Tuning a nanobody against a Lacticaseibacillus glycosyltransferase

The target is a group 2 family glycosyltransferase from Lacticaseibacillus, possibly just one domain of the full protein. The site is mostly loops, with some helix and strand at the edges. It includes an aromatic stretch around W123, W126 and F127, a run from D147 to A155 that mixes small and charged residues, and a region around L183, I218 and E229.

Target sequence: MAETPLITVVVPTYNLGHYFDDSLASIQAQTYANYEVYLIDDASTDGTAKRVDAAASDERYHVIHFDTHRGVSVARNYGLDRAKGEFVTFVDGDDQLEPDFLSTIADGIAQGPADVITVGYNWGRWFESARAHGNGWQRVSKRAMFDAVRARGDAIGGYVWNKAFRVALLRENKIRYDESLALAEDLLFTTEAVVASDNFWFNPAVMYQKINRPGSTIHSATGEMRRTEQQVRRHMDELGRGL

The binder is a 126-residue nanobody. Both chains are numbered sequentially, so these are not standard antibody numbers.

Starting nanobody: EVQLLESGGGLVQAGDSLRLSCAASGRTSSIVAMGWFRQAPGKEREFVAAIYRISGVTYYADSVKGRFTISRDNAKNTVYLQMNSLKPEDTAIYYCAAIVEDDGEIHDENNPRIYWGQGTQVTVSS

Modelled complex:
């Protein structure tokens, strides 16, 4: 019998409106069954809290409501600290998963020693929707993984939502989201995970649909937020020395 | 800004092969991916193939998968489209395209700049 590792899915939510409904439906429609979900409502004020409660009927789903709005990193760390899965993935509550998202991750875990599994995504770029589908797994070297994480817009990228991370590796290396960062917290988290890891598997098959919703754009980001990202990227360069 | 220069088009017979090239110049370090579109007379421009600059991941339209191969030479900032087993239906103007992320801002990832070449004609006679 092939092993079916438990996968933890951490889903932060805050004021997502009806976008959460589609996101939840896509998680519930997974063809892979051995998963748990932490749905973390970060003190929503727009009815999202009630939408999250609708998931509570399935024993695999753990619904948490924060008393006050604490930010996406606090929510992700909350789920990470409680993860019982061999691997953890961080799914945004306004995005959508292909039905084989979790089964593809499990297939990647089975390829060999694995610390970080990466799958393909669609963000509305013209070629991503062209359905150039490969189910071919490839081993990625640590140097190549580090370079691709730094390369904004790349198929691998510095995103957490198209990746699954071995929980034991994160805990052994004390890797958590930096709750003080207003921007680039996911980039730093992913970079720290890559630097601590040796075994990377990538399948470019599109399994994650990034949803562009009105009001989620941060195009008016402050100069302070821009400087914060630059500092994070300089720190990433230091972490990558000697690779 | 990025400039794209295509070459390699021409007139061939069905079943033949042809190789297109596209050399990028200018702010090439800002390129995320390069690829090819084509436009046949009276039709909309359609996607053919693309390749990411760093990871090397490729995408193909269903109509060309298995016959066309996209590749890159990052030292020359050039991508190639090897077109095998050509059919009359492949007749089109082929345009090189490059996706560029302006200044690396996170919130602009879903609205990238696209640069286009001037196109090169491929004609496949029966």
């Amino acid at each position: 019998m092939a092993e079916t590792p438990l996968i933890t899915v951490v889903v932060p939510t805050y004021n997502l409106g009806h976008y959460f409904d589609d996101s939840l439906a896509s998680i519930q429609a997974q063809t892979y069954a051995n998963y748990e979900v932490y749905l973390i409502d970060d003190a929503s004020t727009d009815g999202t809290a009630k939408r999250v409660d609708a998931a509570a009927s399935d024993e695999r789903y753990h619904v948490i409501h924060f008393d006050t709005h604490r930010g996406v990193s606090v929510a992700r760390n909350y789920g990470l600290d409680r993860a019982k899965g061999e691997f953890v993935t961080f799914v945004d509550g306004d995005d959508q998963l292909e039905p084989d998202f979790l089964s593809t991750i499990a297939d990647g875990i089975a390829q060999g020693p694995a610390d970080v599994i990466t799958v393909g995504y669609n963000w509305g770029r013209w070629f991503e929707s062209a359905r150039a589908h490969g189910n071919g797994w490839q081993r990625v070297s640590k140097r190549a993984m580090f370079d691709a994480v730094r390369a904004r817009g790349d198929a691998i990228g510095g995103y957490v939502w198209n990746k699954a991370f071995r929980v034991a590796l994160l805990r052994e290396n004390k890797i958590r989201y930096d709750e003080s960062l207003a921007l680039a917290e996911d980039l730093l988290f992913t970079t720290e995970a890559v630097v601590a890891s040796d075994n990377f598997w990538f399948n470019p098959a599109v399994m994650y649909q990034k949803i562009n919703r009105p009001g989620s754009t941060i195009h008016s980001a402050t100069g302070e937020m821009r400087r914060t990202e630059q500092q994070v990227r300089r720190h990433m360069d230091e972490l990558g020395r000697g690779l | 800004e990025v400039q794209l220069l295509e070459s390699g088009g021409g007139l061939v017979q069905a079943g033949d092969s042809l190789r297109l090239s596209c050399a990028a110049s200018g702010r090439t370090s800002s390129i995320v991916a390069m690829g090819w579109f084509r436009q046949a007379p009276g039709k909309e421009r359609e996607f053919v193939a693309a390749i990411y600059r760093i990871s090397g991941v490729t995408y193909y339209a269903d109509s060309v998968k298995g016959r066309f191969t996209i590749s890159r030479d990052n030292a020359k900032n050039t991508v190639y489209l090897q077109m095998n087993s050509l059919k009359p239906e492949d007749t089109a103007i082929y345009y090189c395209a490059a996706i560029v992320e302006d200044d690396g801002e996170i919130h602009d990832e879903n609205n990238p700049r696209i640069y286009w070449g001037q196109g090169t004609q491929v004609t496949v006679s029966s």

All structures and effects on binding here come from computer prediction, not from measurement. Each mutant is built on the baseline, the best design so far, and compared with it. Substitutions are always in the nanobody.

Q: Is the Y52N/I106V mutant predicted to lose affinity for the target?

A: Yes, the predicted loss is large. In the baseline, Y52 of CDR2 lies against the target's F127, D154 and A155 and hydrogen bonds to E128, while I106 of CDR3 only grazes the target's E229. The mutant has no reliable placement on the target. Losing the well-connected ring is the likelier cause, but this pair cannot separate the two substitutions.

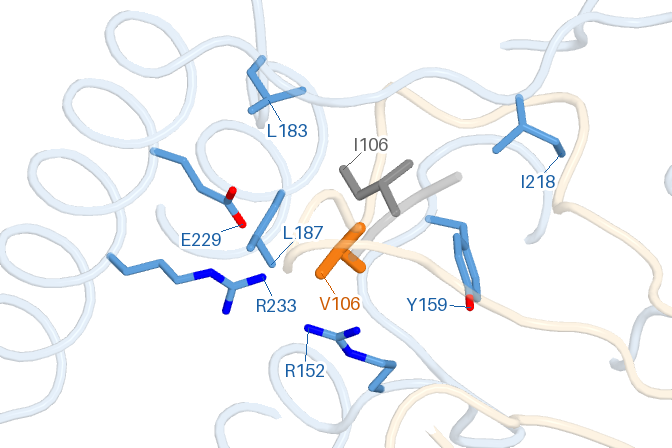
The I106V substitution near target L183, I218 and E229, with the old side chain in gray, the new one in orange and target residues in blue. In every panel, a dashed line is a polar contact in that particular model; the text follows the consensus of the predictions, so the two can differ.

Q: Is H107L predicted to make a better binder?

A: No, it is predicted to be comparable. H107 in CDR3 rests on the target's I218, and leucine only brushes it. That contact seems to contribute little in this pose, and the baseline stays.

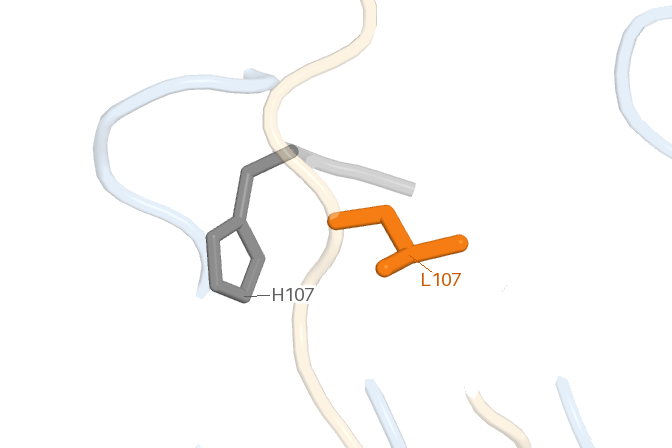
H107L, with the old binder laid onto the new pose and no target residue close enough to draw.

Q: What is the predicted verdict on Y52W/I106P: tighter, looser or the same?

A: Looser. Tryptophan at 52 still meets the target's D154 and A155, but loses F127 and the hydrogen bond to E128. Proline at 106 makes no consistent contact. Elsewhere, the binder's A33 leaves F127 and its N110 loses a hydrogen bond to the target's N212. The bigger ring may fit poorly, or proline may distort CDR3.

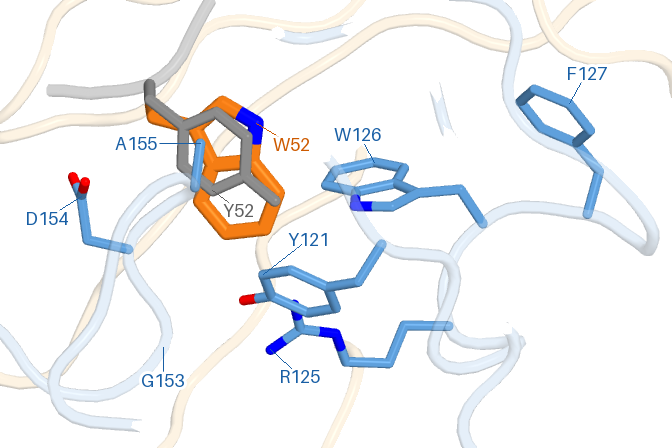
Y52W among target residues including F127, D154 and A155.

Q: Say we put V57K into the binder. Is the prediction a gain, a loss or no real change?

A: A large loss. V57 in CDR2 sits against the target's A155, F202 and P204, and with lysine there the complex can no longer be modelled with confidence. A long, charged side chain is probably a poor match for this nonpolar patch.

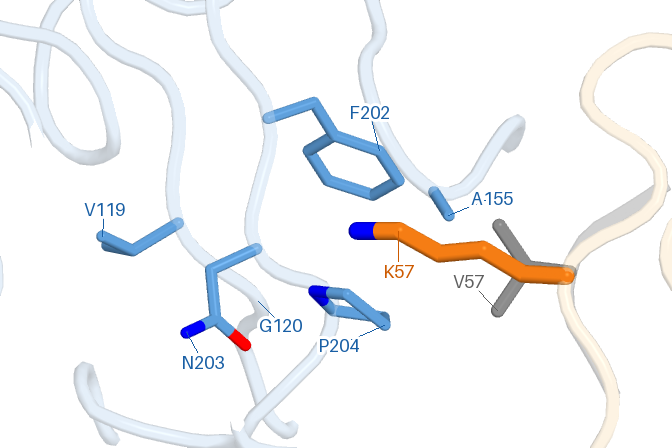
V57K laid onto the earlier design's pose, near target A155, F202 and P204.

Q: What does I114L do to the predicted strength of the complex?

A: Nothing notable. Isoleucine and leucine at this CDR3 position both lean on the target's W126, as suits two nonpolar side chains of equal size. The salt bridge from the binder's E101 to the target's R125 disappears at no evident net cost. The baseline is unchanged.

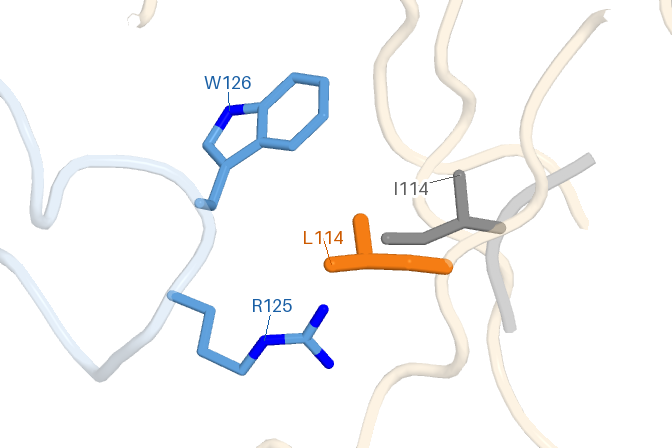
I114L beside target R125 and W126.

Q: Is V32S/E101K expected to damage binding?

A: It is; predicted binding suffers. V32 in CDR1 covers the target's G153, whereas serine only skims R152 and G153. In CDR3, lysine at 101 keeps the contact with R152 but gives up the salt bridge to R125. New contacts from the binder's Y52, T58 and Y59 do not compensate. Lost nonpolar contact and a positive charge near target arginines are both plausible causes.

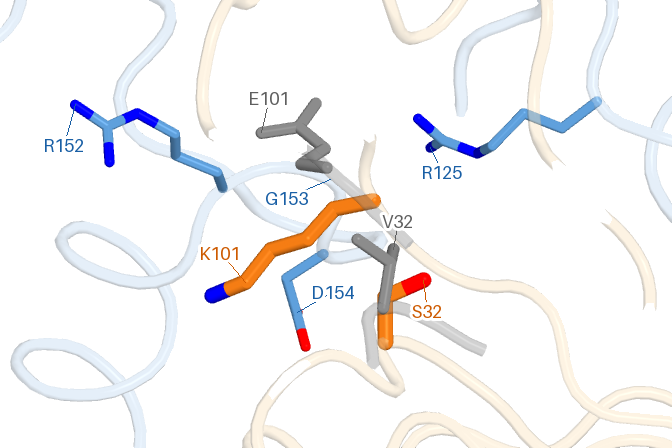
V32S/E101K with target R125, R152, G153 and D154.

Q: Does the I99V mutant lose predicted affinity?

A: No, predicted affinity is preserved. I99 in CDR3 reaches the target's R125, W126 and F127, and the shorter valine keeps only W126. The extra reach appears dispensable, but trimming it earns no place in the baseline.

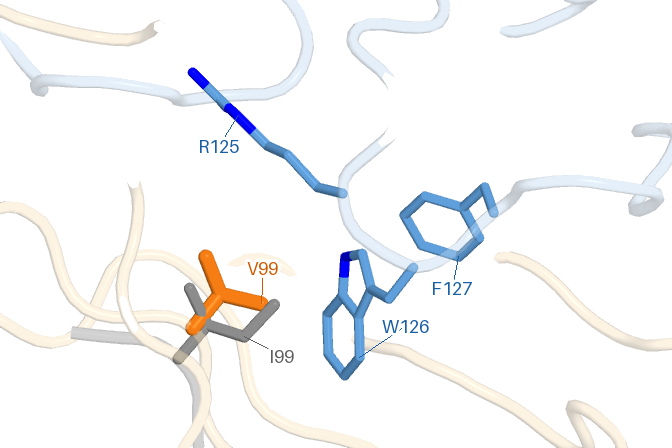
I99V next to target R125, W126 and F127.

Q: Is H107M predicted to be the better binder?

A: No, it is predicted to be about equal. Like leucine, methionine turns the histidine's contact with the target's I218 into a glancing one. A nonpolar side chain seems to gain nothing here, and H107 stays.

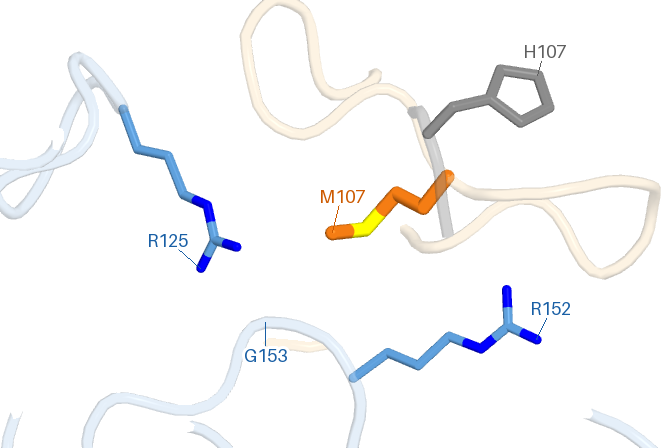
H107M, with the old binder laid onto the new pose and target R125, R152 and G153 drawn.

Q: For Y52N alone, is modelled binding tighter, looser or the same?

A: Much looser. Again no dependable complex emerges, so Y52N is enough to cause that without I106V. Asparagine can hydrogen bond, but presumably cannot span the target's F127, D154 and A155 as tyrosine does. Together with the tryptophan mutant, this suggests that ring shape matters as well as bulk.

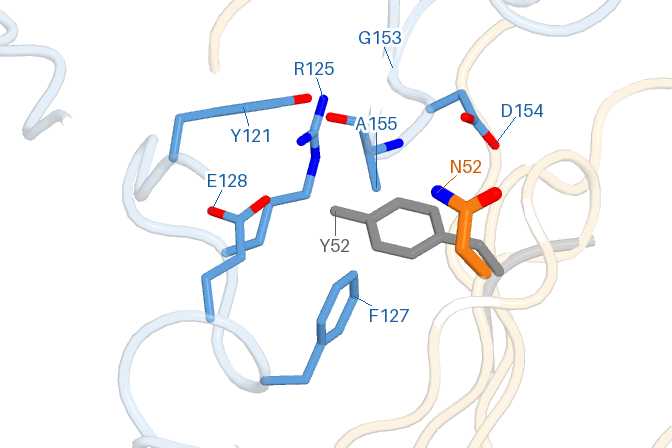
Y52N laid onto the earlier design's pose, near target F127, E128, D154 and A155.

Q: Say we introduce E101P. Should we expect a gain, a loss or no real change?

A: A predicted gain. The salt bridge to the target's R125 goes, contact with R152 becomes faint, and the binder's I99 slips off F127. Those losses do not explain an improvement. Proline restricts the backbone and may favor a useful CDR3 shape, something lysine would not do. E101P joins the baseline.

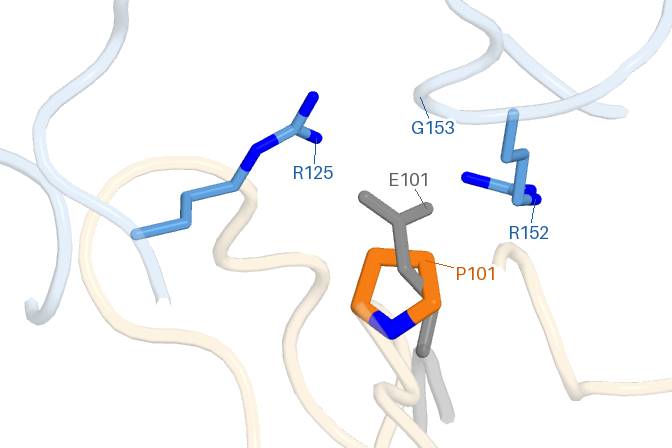
E101P near target R125, R152 and G153.

Q: What does E109G do to the modelled strength of the complex?

A: It strengthens it, according to the prediction. In the new baseline, E109 of CDR3 lies against the target's W123 and Y159 and hydrogen bonds to Y159 and the backbone of G153. Glycine retains only a light touch on W123 and R125.

Its neighbors pick up contacts, however. The binder's I106 reaches the target's L183, and H107 settles against G158 and hydrogen bonds to its backbone. Removing the side chain may give the loop the room or flexibility to seat better. E109G is carried forward.

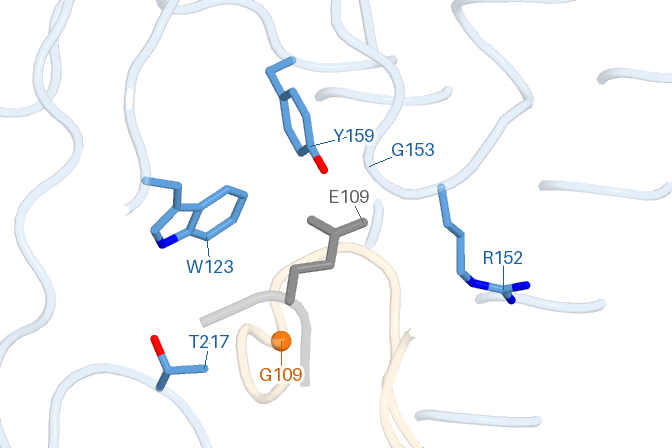
E109G near target W123, G153 and Y159.

Q: Does I99Y/I106L damage predicted binding?

A: It doesn't; predicted binding is stable. Tyrosine at 99 meets the target's R125 and W126, just as isoleucine does. Leucine at 106 keeps A221 and trades L183 for I218, R226 and E229. The binder's P101 gains contact with G153, while its N110 lets go of W123. These changes may simply offset each other, and neither substitution is kept.

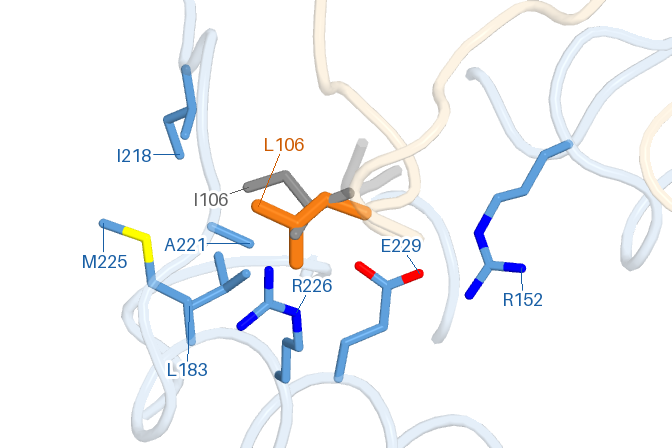
I106L among target residues including L183, I218, A221, R226 and E229.

Q: Is the I54V/I114L mutant predicted to lose affinity?

A: No, it is predicted to gain affinity. Valine at 54 in CDR2 touches the target's D147 and A151, as isoleucine did, and leucine at 114 stays on W126. The unchanged contacts leave the gain unexplained. I114L was neutral by itself, which hints at I54V, but that was on a different baseline and I54V is untested alone. Both are carried forward.

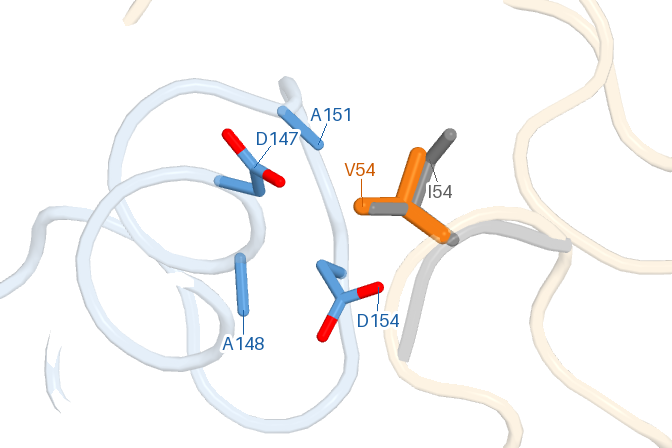
I54V near target D147, A148, A151 and D154.

Q: Is S55N predicted to give the better binder?

A: No, it is predicted to be worse. S55 in CDR2 hydrogen bonds to the target's D154 through both backbone and side chain. Asparagine loses these bonds and lies against V140 instead. The binder's V54 moves from A151 to A144 and A148, its V57 leaves A155, and in CDR1 V32 gains D154 while A33 loses W126. The small hydroxyl probably holds CDR2 in register, and the baseline keeps it.

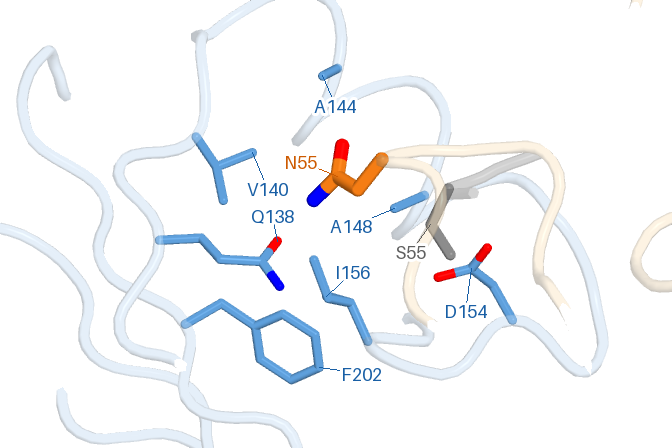
S55N with target residues including V140, A144, A148 and D154.

The best design overall is I54V/E101P/E109G/I114L. It is predicted to bind far better than the starting nanobody, and its interface is modelled with confidence.

Final nanobody: EVQLLESGGGLVQAGDSLRLSCAASGRTSSIVAMGWFRQAPGKEREFVAAIYRVSGVTYYADSVKGRFTISRDNAKNTVYLQMNSLKPEDTAIYYCAAIVPDDGEIHDGNNPRLYWGQGTQVTVSS

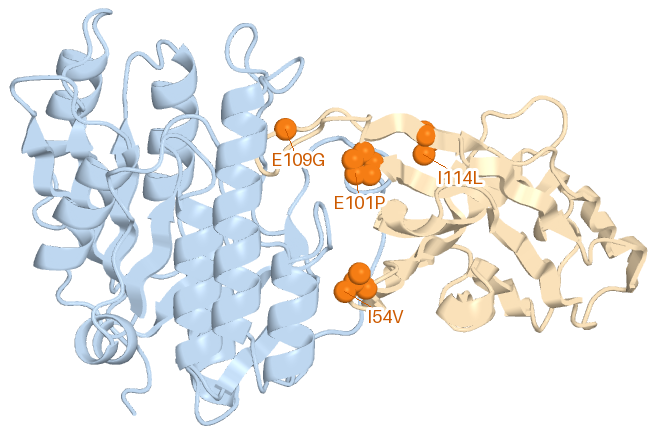
The whole final complex, with the target in pale blue, the binder in pale orange and side chains that differ from the start as orange spheres.

So what does this target want? The predictions favor nonpolar cover for its W126 and F127, supplied by the binder's A33, F37, F47, A50, Y52, Y59, A97, I99 and L114. Position 99 tolerates valine, and tyrosine when paired with I106L, while 114 takes isoleucine or leucine. CDR2 looks more demanding: tyrosine at 52, serine at 55 to bond with the target's D154, and a compact nonpolar residue at 57 against A155 and F202. Valine suits 54 in the final combination.

In CDR3, the predictions favor proline at 101 and glycine at 109, even though the glutamates they replace made attractive polar contacts. In the final model, the binder's I106 rests on the target's L183, I218, A221 and M225, and its H107 hydrogen bonds to G158, D186 and E229. Position 107 looked indifferent only before those contacts formed, so it may be less forgiving now. The binder's D108 sits near the target's D186, a possible repulsion that remains untested.

The predictions argue most strongly against asparagine at 52 and lysine at 57. They also disfavor asparagine at 55 and the pairs Y52W/I106P and V32S/E101K.